# Substitutions in a minibinder against a Flammeovirga DUF1569 protein

The target was a DUF1569 domain-containing protein from Flammeovirga.

Target sequence: MLLETEIQKLENLLHSEHFEQVNTSISARGVDWHVEHSLKAINLMIEGLIQSNPELYSPSFNLGWRVVKFLNKIPRGKAKAPKYSDNTNEVIMANVQAELEKTKKLVLQVDNLPENAFIKHFAFGHLNVKATKKLMYIHTNHHIKIIEDILK

Starting binder sequence: QRLSPEAKRELYEIFRDMNAEEVEKQVEEFLNNEEMQKMVEDFFDDGGDGGDDADEEDAALLRALLRLLRAARR

A model of the two together, with the target as the first chain:
Amino acid sequence: MLLETEIQKLENLLHSEHFEQVNTSISARGVDWHVEHSLKAINLMIEGLIQSNPELYSPSFNLGWRVVKFLNKIPRGKAKAPKYSDNTNEVIMANVQAELEKTKKLVLQVDNLPENAFIKHFAFGHLNVKATKKLMYIHTNHHIKIIEDILK
Amino acid sequence: QRLSPEAKRELYEIFRDMNAEEVEKQVEEFLNNEEMQKMVEDFFDDGGDGGDDADEEDAALLRALLRLLRAARR
């Protein structure tokens, strides 16, 4: 599964000697921030799927989602996520490890959810399980590519 | 950037099963998003095909958007 491969990469980075590395010409944030942010985003999306009422799933045409889905990437200057997803606190390794363990448990539940469990994405609207799995991959891969640029 | 009459006709044929005003609104938003435009242009200039999960309707849509973008820049 593509998402599981990306999660394994995040785990490898968490245990890497480069976990706290920063390169401000690439990103204002270091490797540790991008790993934690990616894990928190995955967990938030899966929790949203679990909490949804599938009977309320109501997708609409969204050109931005069509573009992102087809290209398998998002722009690095894309519209802001909600403020409560923006972590400005110091990254603490024990917290990132706990977030990773949460991710591993949550991922096991995704394929057992009703097809039309959904999240309400601030930019893309309603995304069901299939769409949300794709978004989790795209978003995680986006941050892993930024991390790879930091480490060059 | 505003859509030309020719561009509107092309959109109506592609999207005739959808709300035309909502589609026009979102296409105009795309035409004002240079980062998204560049991503789409770079993707097709590099010979991209969307991979194994590619939706042929999405591919046709994005090729139509690229034609509209290039026409608008003339």

All structures and changes in binding were computed, and none was confirmed by experiment.

## Trial 1. Gly50 to Met

Gly50, in a binder loop, only grazed the target's Phe70. The Gly50 to Met variant was predicted to bind about as well as the starting design, which was retained. Met50 packed against Phe70, and the binder's Met36 reached the target's Gly64 and Val68. However, the binder's Phe44 no longer packed against Phe70, and its Glu35 lost a hydrogen bond to the backbone of target Arg76. These changes may have cancelled out.

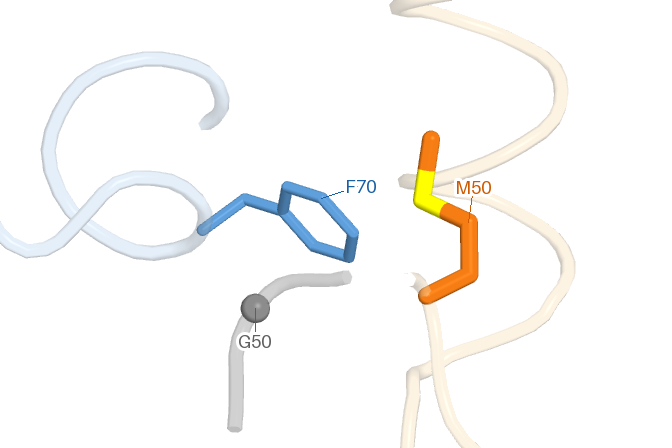
Gly50 to Met beside target Phe70, with the old binder laid onto the new pose, the old residue gray, the new one orange and the target blue. These views use one predicted model apiece and draw its polar contacts as dashes; a bond that most other predictions lack is treated as absent in the text.

## Trial 2. Asp49 to Asn

The neighboring binder residue, Asp49, also brushed the target's Phe70. The predicted outcome for Asp49 to Asn, against the starting design, was a wash, and the substitution was dropped. Asn49 made the same marginal contact, while the binder's Phe44 lost its packing against Phe70. Because asparagine is about the size of aspartate but neutral, the negative charge here probably mattered little.

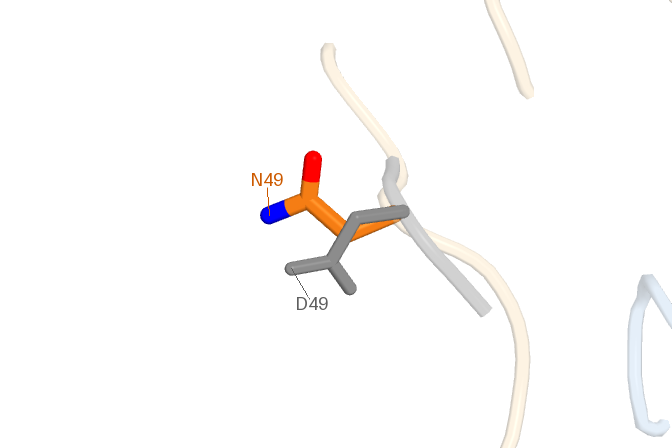
Asp49 to Asn, with no target residue near enough to be drawn.

## Trial 3. Met36 to Gln and Phe43 to Trp

In binder helix 3, Met36 lay against the target's Val67 and Pro75, and Phe43 against its Phe70 and Leu71. When Met36 to Gln and Phe43 to Trp were made together, predicted binding went down, and neither was kept. The complex could not be modelled reliably. A polar amide may have suited the nonpolar patch poorly, or the larger ring may have crowded its neighbors, but the effects were not separated.

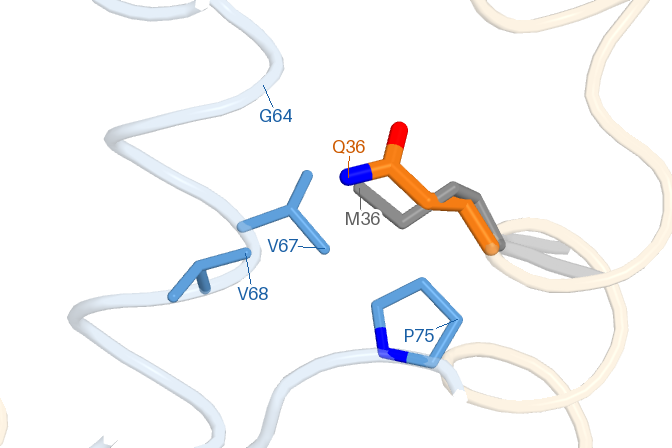
Met36 to Gln, with target Gly64, Val67, Val68 and Pro75.

## Trial 4. Gly50 to Pro

This substitution put a rigid residue in place of the binder's flexible Gly50, at the fringe of target Phe70. For the Gly50 to Pro variant, modelled binding was little different, so the starting design stood. Pro50 packed against Phe70, but the binder's Phe44 ceased to, and its Glu35 lost the hydrogen bond to target Arg76. As with methionine, new contact seemed to come at the expense of old.

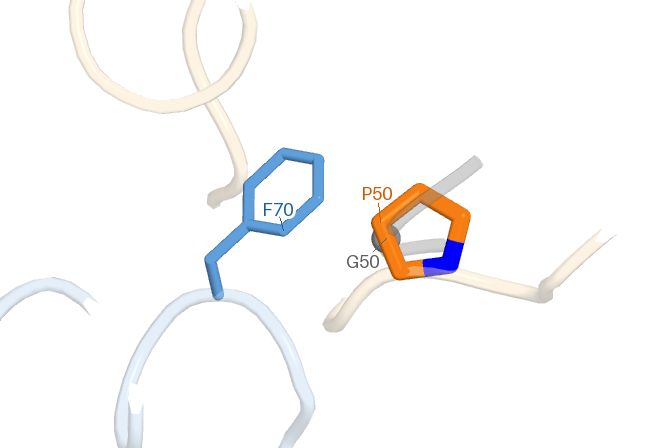
Gly50 to Pro, with target Phe70.

## Trial 5. Gln26 to Phe

Gln26, in binder helix 2, hydrogen-bonded to the backbone of the target's Phe61 and Leu63 and also packed against Phe61. The computed outcome for Gln26 to Phe, relative to the starting design, was a large loss, and it was rejected. No dependable binding geometry emerged. A phenyl ring cannot replace the hydrogen bonds of an amide, which suggested that these bonds helped hold the binder in position.

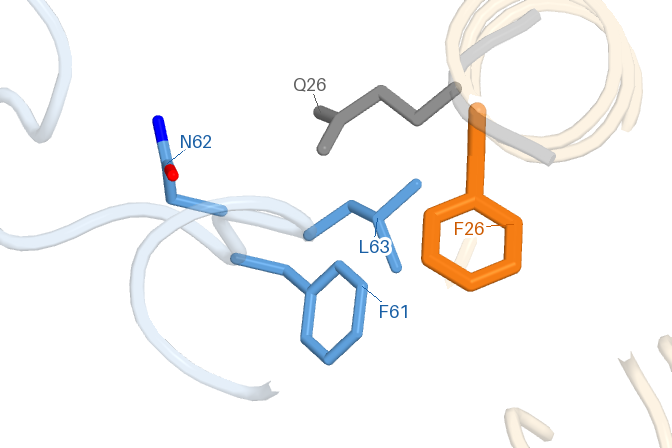
Gln26 to Phe, with target Phe61, Asn62 and Leu63.

## Trial 6. Phe15 to Tyr and Asp49 to Glu

Both positions lay in binder loops, Phe15 resting against target Phe61 and Asp49 skimming target Phe70. With Phe15 to Tyr and Asp49 to Glu, predicted binding stayed about level, and the pair was not adopted. Tyr15 kept the contact with Phe61, so either ring appeared to fit, while Glu49 made no lasting contact. Elsewhere, the binder's Glu35 lost its bond to target Arg76, and its Phe44 lost the packing against Phe70.

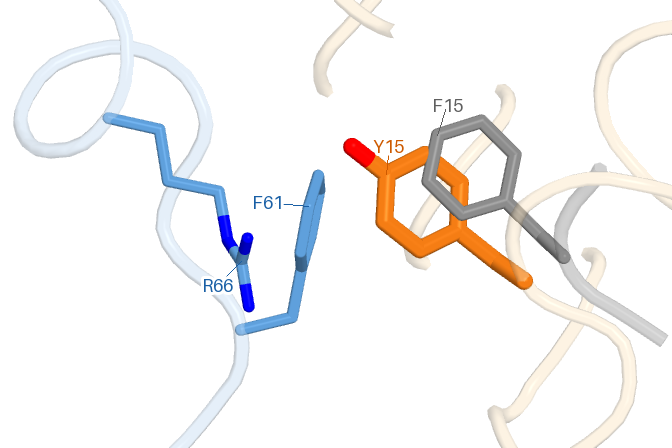
Phe15 to Tyr, with target Phe61 and Arg66.

## Trial 7. Leu65 to Ala

Leu65, in binder helix 4, packed against the target's Leu63. The Leu65 to Ala variant was predicted to bind worse than the starting design and was discarded. Its placement on the target was uncertain. Alanine's single methyl group was probably too short to cover Leu63 as leucine had.

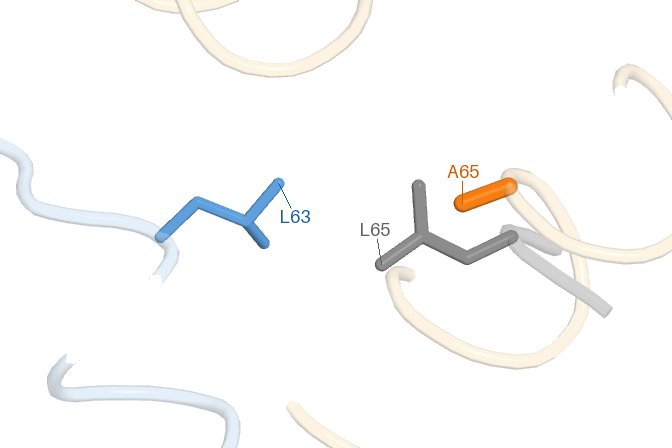
Leu65 to Ala, with target Leu63.

## Trial 8. Arg16 to Pro

Arg16 sat in a binder loop and had no persistent contact with the target. Compared with the starting design, Arg16 to Pro was a predicted gain, and the variant became the best design so far. Pro16 made no lasting contact either, but the binder's Glu57 formed a salt bridge with target Arg66. Proline restricts the backbone and may have steadied the loop, although the local contacts did not explain the result.

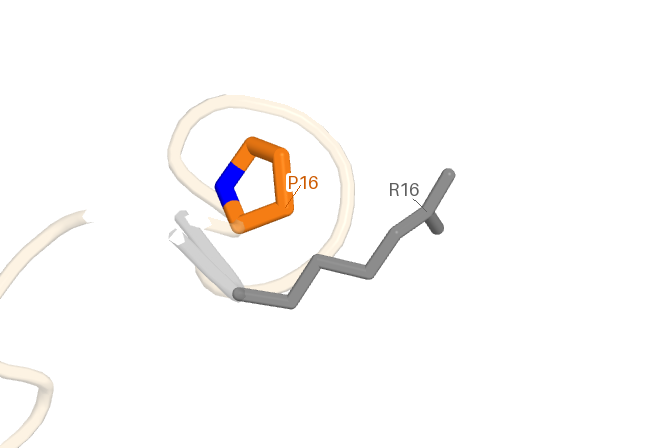
Arg16 to Pro, with no target residue close enough to be shown.

## Trial 9. Leu61 to Asp and Leu65 to Met

In binder helix 4, Leu61 touched the target's Leu63 and Arg66, and Leu65 also touched Leu63. When Leu61 to Asp and Leu65 to Met were added to the Pro16 design, computed binding fell, and both were dropped.

Met65 still reached Leu63, but Asp61 held no stable contact. Three binder residues gained packing: Phe30 with target Val67, Leu62 with target Arg66, and Leu66 with target Phe70. Meanwhile, the binder's Glu57 and Asp58 lost their salt bridges to Arg66, and Asp58 also lost its bridge to target Lys69. Putting a charge in a hydrophobic position plausibly disturbed this network, although Asp61 was not tested alone.

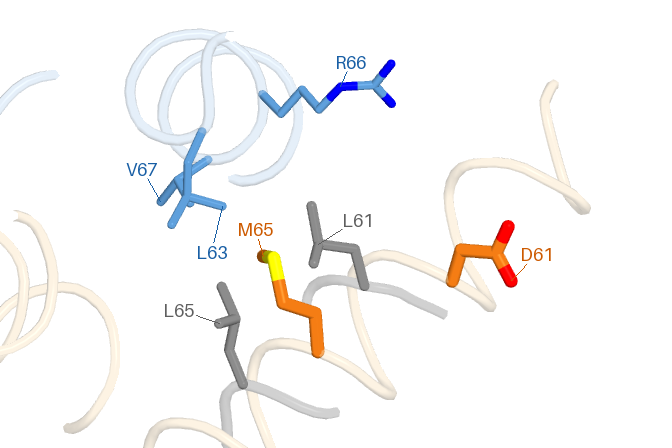
Leu61 to Asp and Leu65 to Met, with target Leu63, Arg66 and Val67.

## Trial 10. Met39 to Ile and Asp58 to Glu

Met39, in binder helix 3, nestled among the target's Leu71, Lys73, Ile74 and Pro75. Asp58, in binder helix 4, packed against target Arg66 and Phe70 and formed salt bridges with Arg66 and Lys69. The variant with Met39 to Ile and Asp58 to Glu was predicted to bind far worse than the best design so far and was rejected. Its contacts could not be assigned with confidence. Both substitutions preserved chemical class but altered shape: isoleucine branches near the backbone, and glutamate holds its charge farther out. Either could have spoiled a close fit.

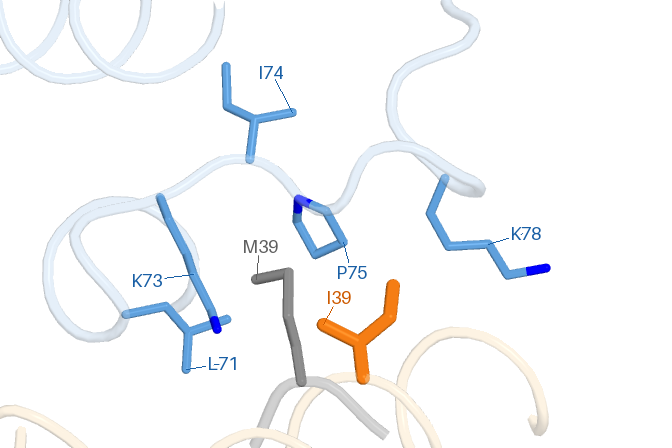
Met39 to Ile, with target Leu71, Lys73, Ile74, Pro75 and Lys78.

## Trial 11. Met36 to Leu and Leu62 to Asn

The binder's Met36 touched target Val67 and Pro75, while its Leu62, in helix 4, covered target Val67, Phe70 and Leu71. The modelled outcome for Met36 to Leu with Leu62 to Asn was a large loss against the best design so far, which remained unchanged. No reliable arrangement of the complex was found. Burying a polar asparagine among nonpolar side chains was a likely cost, though the branched Leu36 may have contributed.

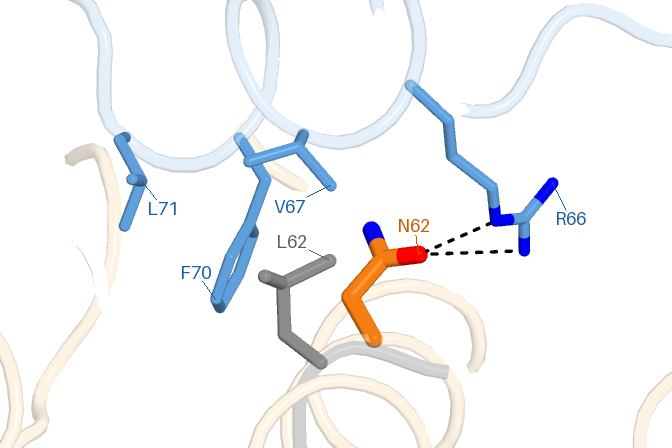
Leu62 to Asn, with target Arg66, Val67, Phe70 and Leu71.

## Trial 12. Leu62 to Pro

Here the binder's Leu62, facing target Val67, Phe70 and Leu71, was changed alone. With Leu62 to Pro, predicted binding went down, and leucine was retained. Pro62 packed against only Phe70. The binder's Glu35 lost its contact with target Pro75 and its hydrogen bond to target Gly77, and its Glu57 lost the bridge to target Arg66. Proline has less reach than leucine and lacks a backbone amide hydrogen, so it may have both thinned the packing and distorted helix 4.

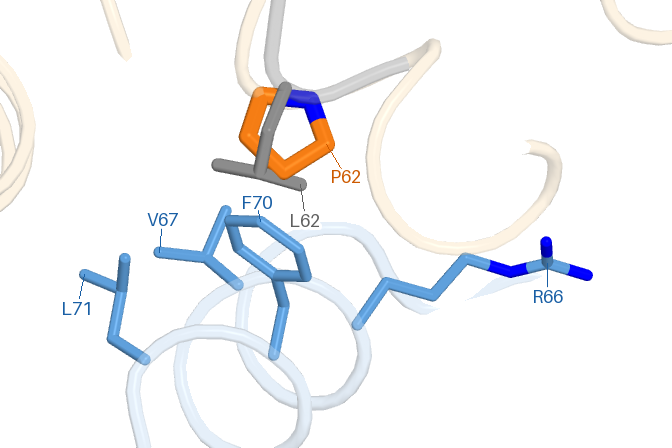
Leu62 to Pro, with target Arg66, Val67, Phe70 and Leu71.

## Trial 13. Val27 to Thr and Glu35 to Asn

Val27, in binder helix 2, lay against target Leu63. Glu35, in binder helix 3, touched target Pro75 and hydrogen-bonded to the backbone of Arg76 and Gly77. The variant with Val27 to Thr and Glu35 to Asn was computed to bind worse than the best design so far and was set aside. The more polar Thr27 scarcely met Leu63, and the shorter Asn35 kept the Pro75 contact but neither hydrogen bond. Either change might have accounted for the decline.

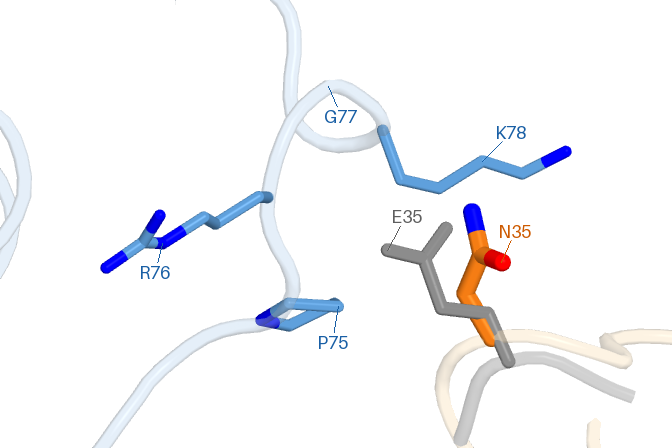
Glu35 to Asn, with target Pro75, Arg76, Gly77 and Lys78.

## Trial 14. Gln26 to Lys and Phe43 to Tyr

The binder's Gln26 packed against target Phe61 and Leu63 and bonded to their backbone, while its Phe43 touched target Phe70 and Leu71. Relative to the best design so far, Gln26 to Lys with Phe43 to Tyr was a large predicted loss, and neither was kept. The model gave no trustworthy pose. Unlike glutamine, lysine's side chain cannot accept a hydrogen bond, an explanation consistent with trial 5, although the new hydroxyl on Tyr43 could also have interfered.

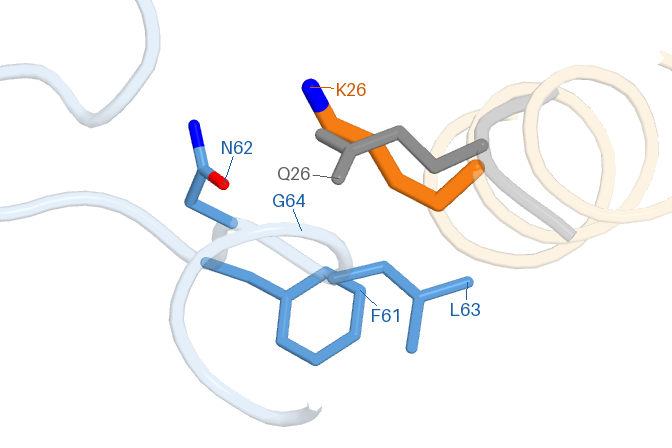
Gln26 to Lys, with target Phe61, Asn62, Leu63 and Gly64.

## Trial 15. Phe44 to Tyr and Gly50 to Pro

In the Pro16 binder, Phe44 of helix 3 and the loop residue Gly50 each only grazed target Phe70. When Phe44 to Tyr and Gly50 to Pro were made together, predicted binding went up, and both were carried forward.

Tyr44 remained marginal, whereas Pro50 packed against Phe70, and the binder's Phe15 reached target Arg66. The binder lost the packing of Met18 with target Phe61 and of Leu62 with target Leu71, as well as the bond from Glu35 to target Gly77. Pro50 alone had made little difference in trial 4, so the gain may have depended on Tyr44, on the presence of Pro16, or on the combination.

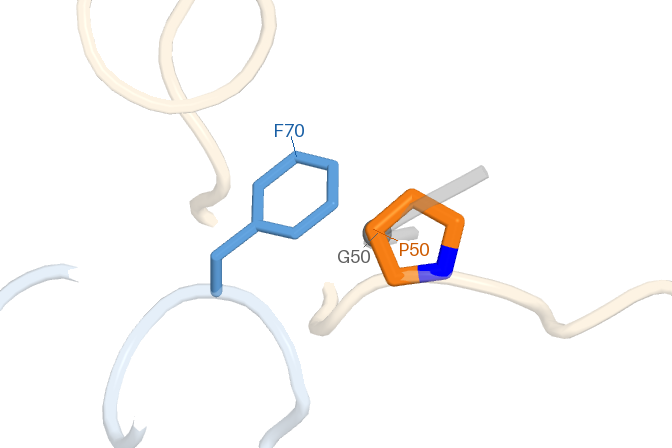
Gly50 to Pro, with target Phe70.

## Trial 16. Glu21 to Ala and Leu69 to Ile

Neither Glu21, in binder helix 2, nor Leu69, in binder helix 4, consistently touched the target. The variant with Glu21 to Ala and Leu69 to Ile was predicted to bind better than the best design so far and replaced it. The new residues likewise made no lasting contact, but the binder's Met18 regained its packing against target Phe61. Alanine favors helices and might have settled this region, but the contacts left the cause unclear.

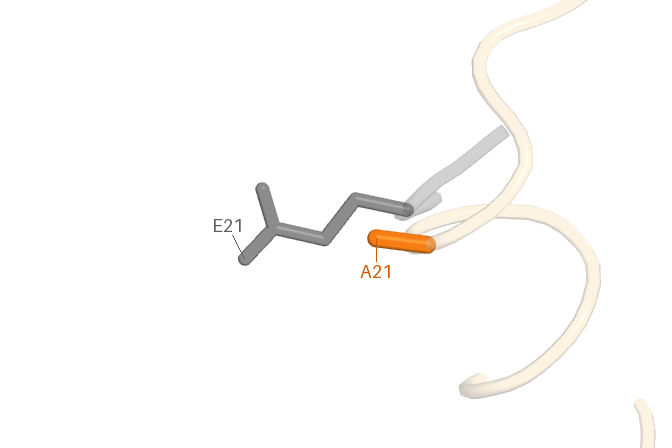
Glu21 to Ala, with no target residue near enough to appear.

## Trial 17. Arg2 to Lys and Leu62 to Pro

The binder's Arg2, in a loop, had no regular target contact, while its Leu62 now lay against target Val67 and Phe70. The predicted outcome for Arg2 to Lys with Leu62 to Pro was a loss against the best design so far, and the pair was rejected. Pro62 touched target Phe70 and Leu71 but no longer packed against Val67. The binder's Glu57 and Asp58 lost their salt bridges to target Arg66, and Asp58 its packing there. Given trial 12, proline in helix 4 was the likelier cause.

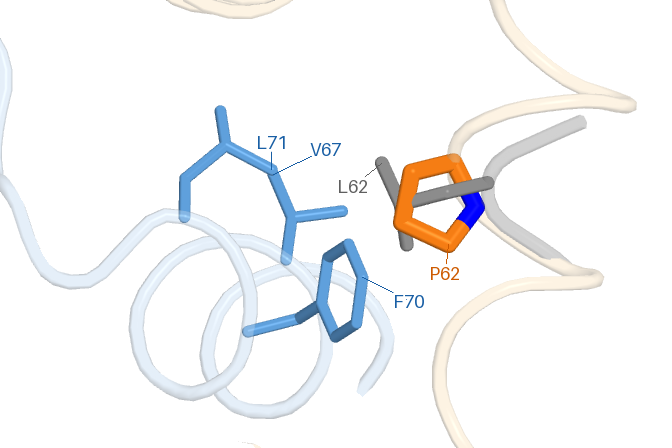
Leu62 to Pro, with target Val67, Phe70 and Leu71.

## The resulting design and the target's preferences

The best design overall came from trial 16 and carried Arg16 to Pro, Glu21 to Ala, Phe44 to Tyr, Gly50 to Pro and Leu69 to Ile. It was predicted to bind far better than the starting design, with a confidently modelled interface.

Final binder sequence: QRLSPEAKRELYEIFPDMNAAEVEKQVEEFLNNEEMQKMVEDFYDDGGDPGDDADEEDAALLRALLRLIRAARR

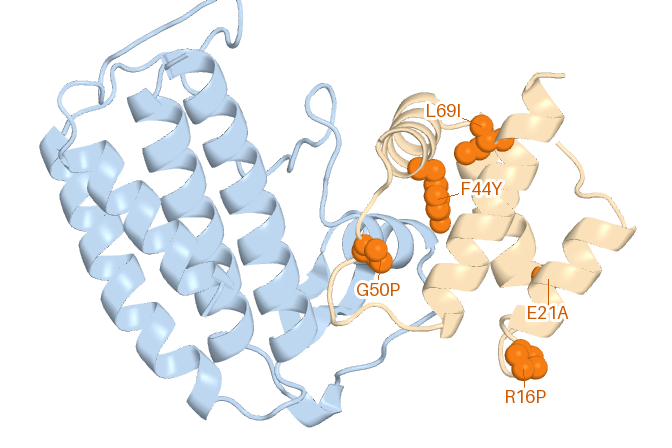
The whole final complex, with the target pale blue, the binder pale orange and the side chains that differ from the start as orange spheres.

The predictions favored nonpolar side chains over the target's hydrophobic stretch. The binder's Phe15, Met18 and Val23 covered target Phe61, and its Val27, Phe30, Leu61 and Leu65 surrounded target Leu63. Its Met36, Met39, Phe43 and Leu62 spanned the target's Val67, Phe70, Leu71 and Pro75, while its Pro50, Ala54 and Ala59 added packing against Phe70.

They also favored well-placed polar groups: glutamine at binder position 26 to bond with the target backbone, and acidic residues at 57 and 58 to pair with target Arg66, with Asp58 also reaching target Lys69. The binder's Asp53 formed a further bridge to target Lys134, though that position was never varied.

The modelled results argued against replacing the binder's Gln26, shortening Leu65 or putting proline at position 62. Paired substitutions also cautioned, less directly, against polar residues at binder positions 27, 36, 61 and 62, and against reshaping Glu35, Met39, Phe43 or Asp58. Every predicted gain left the central interface residues in place and came from substitutions at its edge or away from the target.